Side-chain replacements in an antibody Fv against a CsbD-like protein

The target is a CsbD-like domain-containing protein from Alphaproteobacteria.

Target sequence (residues cited without a prefix): MSKEPGWDAKAIGEIAARQYGNFNKMFEQHGWPERGQDMMRKVQTRVKEQYGSIAAFVEKHKAGQ

Starting Fv (heavy chain H:, light chain L:, each numbered sequentially): VH: QVQLVQSGAEVKKPGASVKVSCKAFGYTFTDGLIHWVRQAPGQGLEWVGWILPSRGDTNYAQKFQGRVTMTRDTSISTAYMELSRLRSDDTAVYYCARLNWLIEALDIWGQGTMVTVSS VL: DIQMTQSPSSVSASVGDRVTIACRASESVHEDVNWYQQRPGKAPQLLIYAADDLHSGVPSRFSGSGSGTDFTLTINSLQPEDFATYYCQQYNDYPVTFGGGTKLEIK

This is the structural model for those sequences.
Amino acid sequence: MSKEPGWDAKAIGEIAARQYGNFNKMFEQHGWPERGQDMMRKVQTRVKEQYGSIAAFVEKHKAGQ
Amino acid sequence: QVQLVQSGAEVKKPGASVKVSCKAFGYTFTDGLIHWVRQAPGQGLEWVGWILPSRGDTNYAQKFQGRVTMTRDTSISTAYMELSRLRSDDTAVYYCARLNWLIEALDIWGQGTMVTVSS
Amino acid sequence: DIQMTQSPSSVSASVGDRVTIACRASESVHEDVNWYQQRPGKAPQLLIYAADDLHSGVPSRFSGSGSGTDFTLTINSLQPEDFATYYCQQYNDYPVTFGGGTKLEIK
Repeated sequence: MSKEPGWDAKAIGEIAARQYGNFNKMFEQHGWPERGQDMMRKVQTRVKEQYGSIAAFVEKHKAGQ
Repeated sequence: QVQLVQSGAEVKKPGASVKVSCKAFGYTFTDGLIHWVRQAPGQGLEWVGWILPSRGDTNYAQKFQGRVTMTRDTSISTAYMELSRLRSDDTAVYYCARLNWLIEALDIWGQGTMVTVSS
Repeated sequence: DIQMTQSPSSVSASVGDRVTIACRASESVHEDVNWYQQRPGKAPQLLIYAADDLHSGVPSRFSGSGSGTDFTLTINSLQPEDFATYYCQQYNDYPVTFGGGTKLEIK
């Protein structure tokens, strides 16, 4: 599977909107305390930490609708 | 250049429907949500909802639930908002705007589509 | 729904003045506030995101501050092109809501 540049930000943004509503709600549901600016970078850090990689996170949410 | 271009002004009678289009240029259409925001003459901004172009998922403000339908056609990079059972207080300029994932803000706005509902 | 109360509703000021516009949320929205400028007859344009970050191309005379419930937009040394209506917007929770707007008029 080939991935375009920026695929990770796109995939995370789509999952956040679809599954959680926004990054704030995503962080709230995960118990992650970060808020404010540069949320995309903060979410990528937390996702890598909890799921091992962005790809693993995306795969886990693929069937979730 | 990155832009959203909307369909032209509409004049409708109460009880009719209107469908506004919003075509994306200069960026990958599936990169970000498309929000719809309206502004009645002389009034402020009111959020209508959003659509996720890649999948078609939507989120509507409760005020419009049951009267609004948002769709898209990814083959022509175009989003649509249809509002049914129009009332005179639906008279407004309807904007589409892109949510930029990196900053969580509406960074590109269409020029607006005036919808006038009069008997 | 989170209500955004914006004040003042209008302000008259001169070129070169410093103006502060306030926005208050009915409950904490953390830093999840954006500011938009709307010139007469035009679509809104993004100025500030995440309470205090300047959008690309926005002049440094604009600044934002606040967290929780109280937010401000400050315009230092007003220019003629700054006479417009300004809106705050929260995105902490749905529905997305905007402040009522502040119309900034010359003189």

All structures and binding outcomes described here are computed, not measured.

Trial 1. The replacement H:R55S shortens an arginine in CDR-H2 that lies against target R18, placing two positive charges close together. The variant ranks worse than the starting design. No reliable pose emerges for it, so its contacts are unknown. Serine removes the repulsion but also most of the side chain, and the lost packing may matter more.

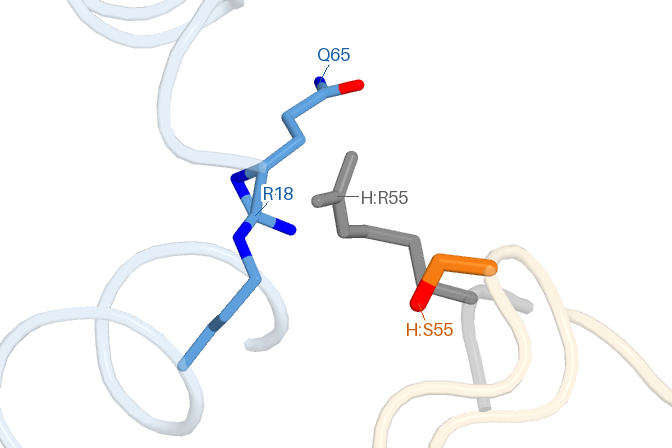
H:R55S near R18 and Q65, with the old side chain in gray, the new one in orange and target residues in blue. Only one of the repeated predictions is pictured each time, with dashes for its possible hydrogen bonds; only those that persist from model to model count as bonds in the text.

Trial 2. In the same loop, H:D57Q exchanges an aspartate that touches R18 for a longer, neutral amide. This is predicted to weaken binding. The complex cannot be modelled with confidence, but a negative charge plausibly helps beside the target's arginine.

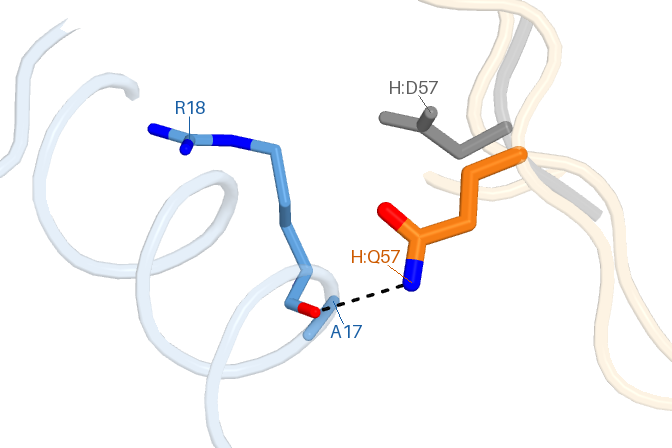
H:D57Q with target residues A17 and R18.

Trial 3. H:W50E puts glutamate in place of the CDR-H2 tryptophan that rests on A17. The replacement is predicted to be damaging, and the variant's placement on the target is uncertain. A carboxylate is probably a poor partner for alanine's methyl group, which cannot compensate for the water a charge sheds on burial.

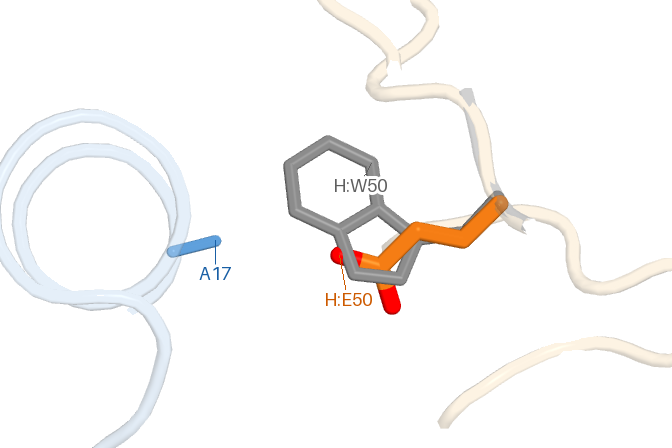
H:W50E beside A17, with the variant laid onto the earlier design's pose.

Trial 4. H:W50S trades the same tryptophan over A17 for a small, uncharged residue. This variant also ranks lower and yields no dependable model. Since serine adds no charge, the likely fault shared with glutamate is the loss of a broad nonpolar surface.

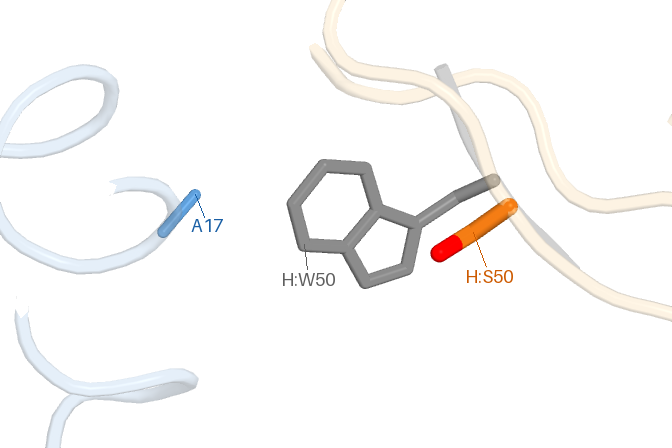
H:W50S beside target A17.

Trial 5. H:R55Q replaces the arginine lying against R18 with a neutral side chain of fairly similar reach. The change is predicted to be neutral, and the starting sequence remains the working design. Glutamine keeps the contact with R18, and H:D57 gains a salt bridge to that residue. Set beside serine, this suggests that packing at position 55 matters, while removing the like charge is not enough for a gain.

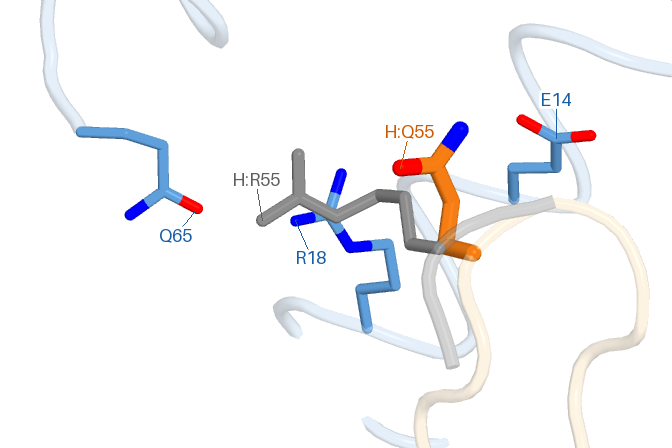
H:R55Q with target residues E14, R18 and Q65.

Trial 6. In CDR-L3, H-bonding to N24 through the backbone is the contact made by L:N92, and L:N92L gives this position a hydrophobic side chain of similar size. The replacement is predicted to be deleterious. With no trustworthy pose, the cause stays open. A backbone bond does not require asparagine, but leucine may sit badly in these polar surroundings or shift the loop.

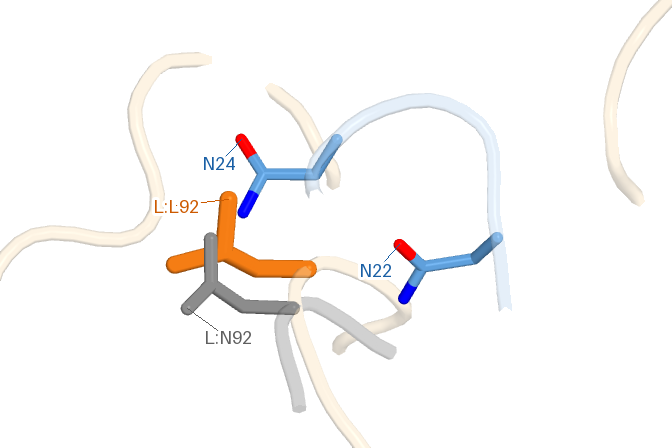
L:N92L near target N22 and N24.

Trial 7. L:A50H introduces an imidazole ring in CDR-L2, where alanine sits against Q37. The variant ranks worse, and its binding geometry is unresolved. One reading is that the target loop comes too close here to admit a much larger side chain.

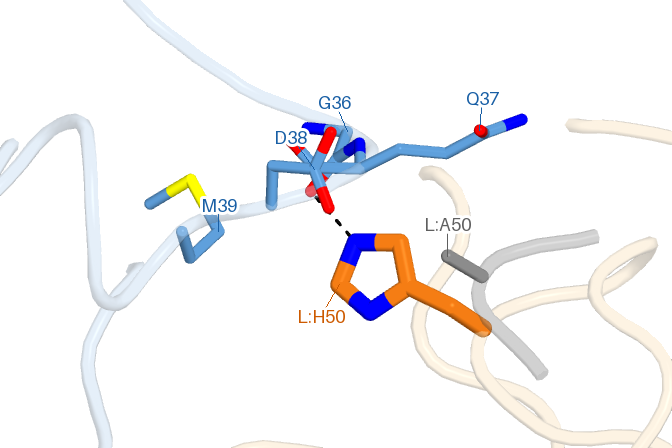
L:A50H alongside target G36, Q37, D38 and M39.

Trial 8. L:N92T places threonine at the position that makes the backbone hydrogen bond with N24. It is predicted to be tolerated, ranking about level with the working design, and is not carried forward. Threonine only grazes N22 and N24. L:A50 gains a backbone hydrogen bond with Q37, while the packing of L:D53 on Q37 and of L:D93 on K25 is lost. These shifts may offset one another, and the contrast with leucine suggests that a compact polar residue suits the site.

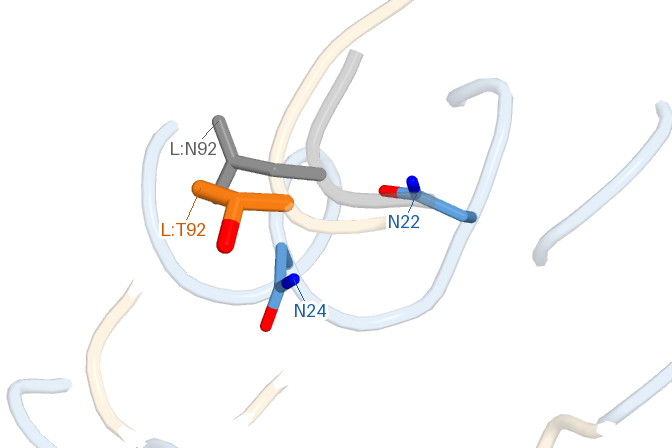
L:N92T near target N22 and N24.

Trial 9. In CDR-H3, H:W101Y changes the aromatic residue that lies across G13, E14 and A17 on a target helix. The variant ranks better and becomes the working design. Tyrosine still covers G13 and E14 but no longer reaches A17. Glycine leaves a flat patch on a helix, and the smaller ring may settle there more comfortably, although the contacts alone do not explain the gain.

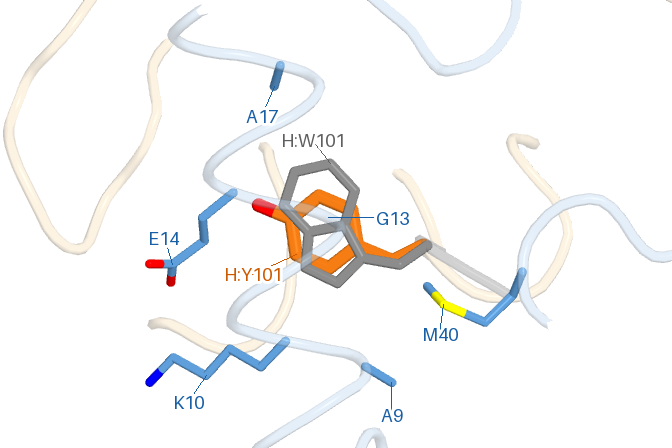
H:W101Y among target A9, K10, G13, E14, A17 and M40.

Trial 10. H:L33V shortens a CDR-H1 leucine that contacts A17. Weaker binding is predicted. Valine scarcely reaches the alanine, so hydrophobic character alone seems insufficient. Because A17 projects so little from its helix, the binder probably has to supply the length.

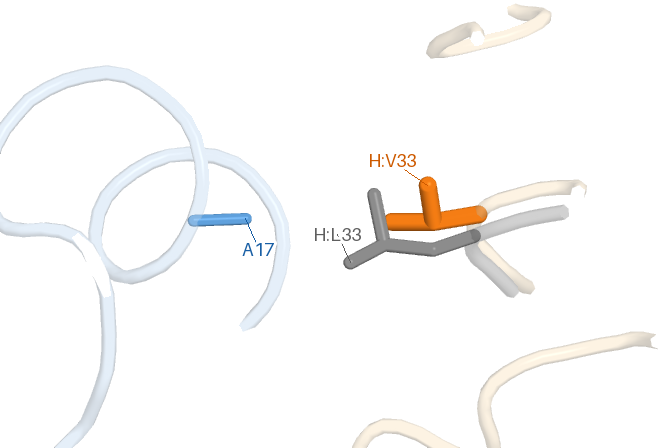
H:L33V beside target A17.

Trial 11. H:R55Y brings an aromatic ring to the position where arginine still meets the like charge of R18. The replacement is predicted to strengthen binding greatly, and it joins H:W101Y in the working design. Tyrosine lies against R18, which now forms a salt bridge with H:D57. Farther away, H:R98 gains a hydrogen bond to S2, and H:D31 comes near the like charge of E4. Lost are the packing of H:L102 on M40 and of L:D93 on K25, along with a hydrogen bond from H:E104 to the F23 backbone. Glutamine also removes the repulsion and permits the salt bridge, without benefit, so the ring is the likely source of the gain. Aromatic faces pair well with arginine's flat, cationic end. The comparison is imperfect, however, because the glutamine variant lacks H:W101Y.

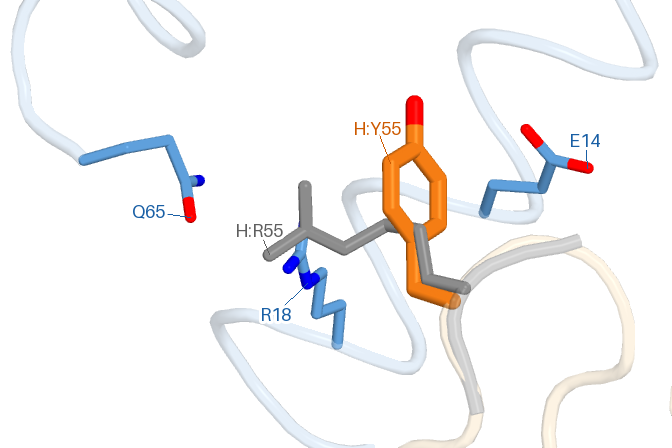
H:R55Y with target residues E14, R18 and Q65.

Trial 12. H:D57W substitutes a large aromatic residue for the aspartate that now both touches R18 and pairs with its charge. The variant ranks far lower, and no credible arrangement of the complex is found. Tryptophan cannot form the salt bridge and may crowd H:Y55. As glutamine also fares poorly here, the position appears to need its short, acidic side chain.

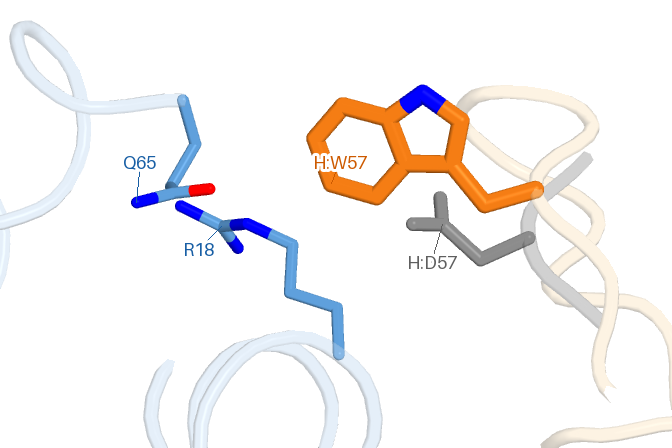
H:D57W near target R18 and Q65.

Trial 13. In CDR-L1, L:D32E adds a methylene group to an aspartate that hydrogen bonds to N24. This is predicted to be damaging. Glutamate still touches N24, but its hydrogen bond goes to the G36 backbone. L:N92 picks up a hydrogen bond to N24 and H:L102 returns to M40, while H:D31 leaves E4 and P5 and H:R98 loses S2. The longer side chain may overshoot a partner that aspartate meets well, though the wider rearrangement makes this tentative.

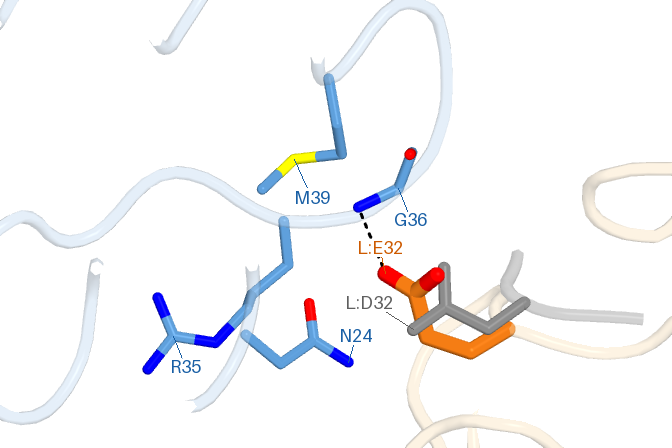
L:D32E among target N24, R35, G36 and M39.

Trial 14. H:S54D places a carboxylate in CDR-H2 where serine hydrogen bonds to E14. Binding is predicted to weaken sharply. Aspartate forms a salt bridge with K10, which H:Y101 now also touches, but it presses against the negative charge of E14. The contacts with S2, E4 and P5 again disappear. Turning a hydrogen bond into a repulsion between acids probably costs more than the new salt bridge returns.

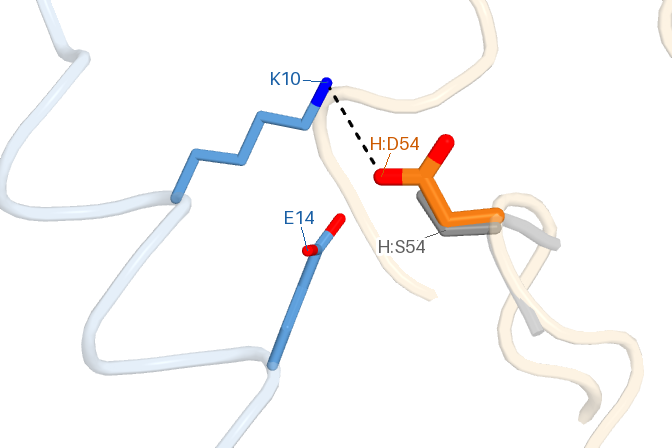
H:S54D with target residues K10 and E14.

Trial 15. H:E104F exchanges a CDR-H3 glutamate that rests against F23 for phenylalanine. The result ranks far worse. The ring touches A16, A17, N22 and F23, H:L102 meets E4 and M40, and L:D53 hydrogen bonds to Q37. However, H:W50 parts from A17, L:H30 from R35 and H:R98 from S2. The bulky ring seems to win its contacts by displacing others, so a side chain that touches more of the target can still fit less well.

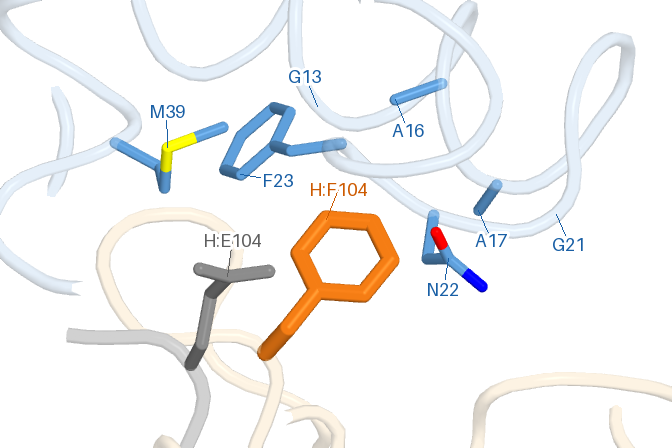
H:E104F among target G13, A16, A17, G21, N22, F23 and M39.

Trial 16. H:W50I replaces the tryptophan on A17 with a smaller residue that is still hydrophobic. It is predicted to be strongly deleterious, and the variant cannot be placed reliably on the target. Together with glutamate and serine, isoleucine suggests that this position depends on the size and flat shape of the indole as well as its nonpolar character.

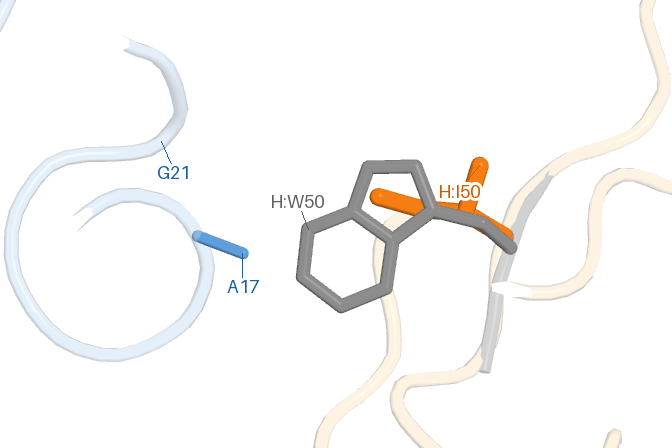
H:W50I near A17 and G21, with the variant laid onto the earlier design's pose.

Trial 17. In CDR-L2, L:D52L puts a nonpolar side chain where aspartate hydrogen bonds to Q37. The replacement is predicted to be beneficial and is kept in the working design. Leucine lies against Q37, and L:E31 gains a hydrogen bond to the G36 backbone. H:L102 recovers M40 and H:E104 its bond to the F23 backbone, while the contacts with S2, E4 and P5 are lost. Removing one acid from a cluster that includes L:E31, L:D32 and L:D53 may help the light chain settle against the target loop. The contacts near the target's N-terminus vanish in better and worse variants alike, so they are unlikely to decide the ranking.

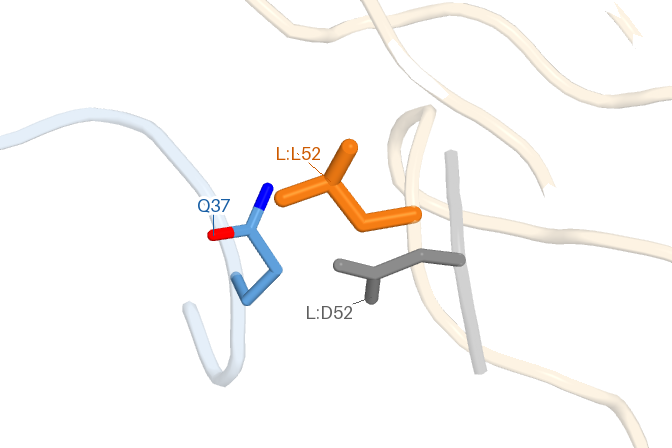
L:D52L beside target Q37.

Trial 18. H:S54N exchanges the serine that hydrogen bonds to E14 for a somewhat larger amide. The variant ranks about the same, leaving the working design unchanged. Asparagine keeps the hydrogen bond, and both it and H:Y55 lie against E14. Since asparagine is close to aspartate in size, the penalty for H:S54D most likely comes from the negative charge and the missing hydrogen bond donor.

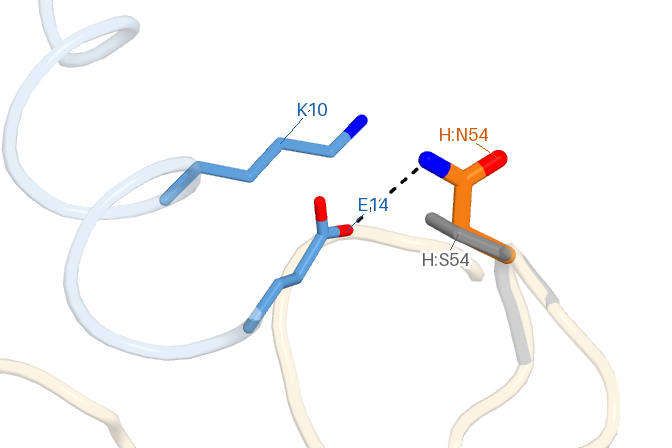
H:S54N with target residues K10 and E14.

The best design carries H:W101Y, H:R55Y and L:D52L. It ranks far higher than the starting design, and its interface is predicted with confidence.

Final sequence: VH: QVQLVQSGAEVKKPGASVKVSCKAFGYTFTDGLIHWVRQAPGQGLEWVGWILPSYGDTNYAQKFQGRVTMTRDTSISTAYMELSRLRSDDTAVYYCARLNYLIEALDIWGQGTMVTVSS VL: DIQMTQSPSSVSASVGDRVTIACRASESVHEDVNWYQQRPGKAPQLLIYAALDLHSGVPSRFSGSGSGTDFTLTINSLQPEDFATYYCQQYNDYPVTFGGGTKLEIK

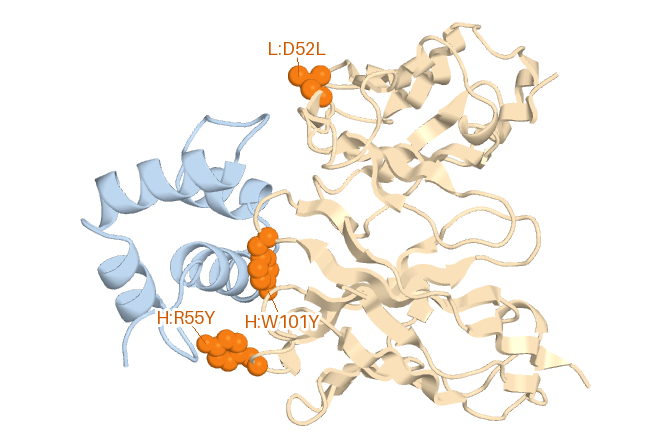
The whole final complex, with the target in pale blue, the binder in pale orange and the side chains that differ from the start as orange spheres.

Along the target helix from K10 to R18, the predictions favor aromatic and nonpolar cover bordered by matched polar groups. R18 is best served by tyrosine at H:55 together with aspartate at H:57. A17 calls for the breadth of tryptophan at H:50 and the reach of leucine at H:33, and the surface at G13 and E14 prefers tyrosine to tryptophan at H:101. E14 also favors a neutral hydrogen bond donor, serine or asparagine, at H:54.

Against the target loops, the predictions favor glutamate at H:104 beside F23, aspartate at L:32, a compact polar residue at L:92, and alanine at L:50 with leucine at L:52 around Q37. The final model also has salt bridges from H:D31 to K10 and from L:D93 to K25, though no trial tests them directly. The changes to avoid, by these predictions, are shrinking the cover over A17, cutting H:55 down to serine, removing the acid beside R18, placing an acid against E14, putting leucine at L:92, and adding bulk at H:104, L:32 or L:50.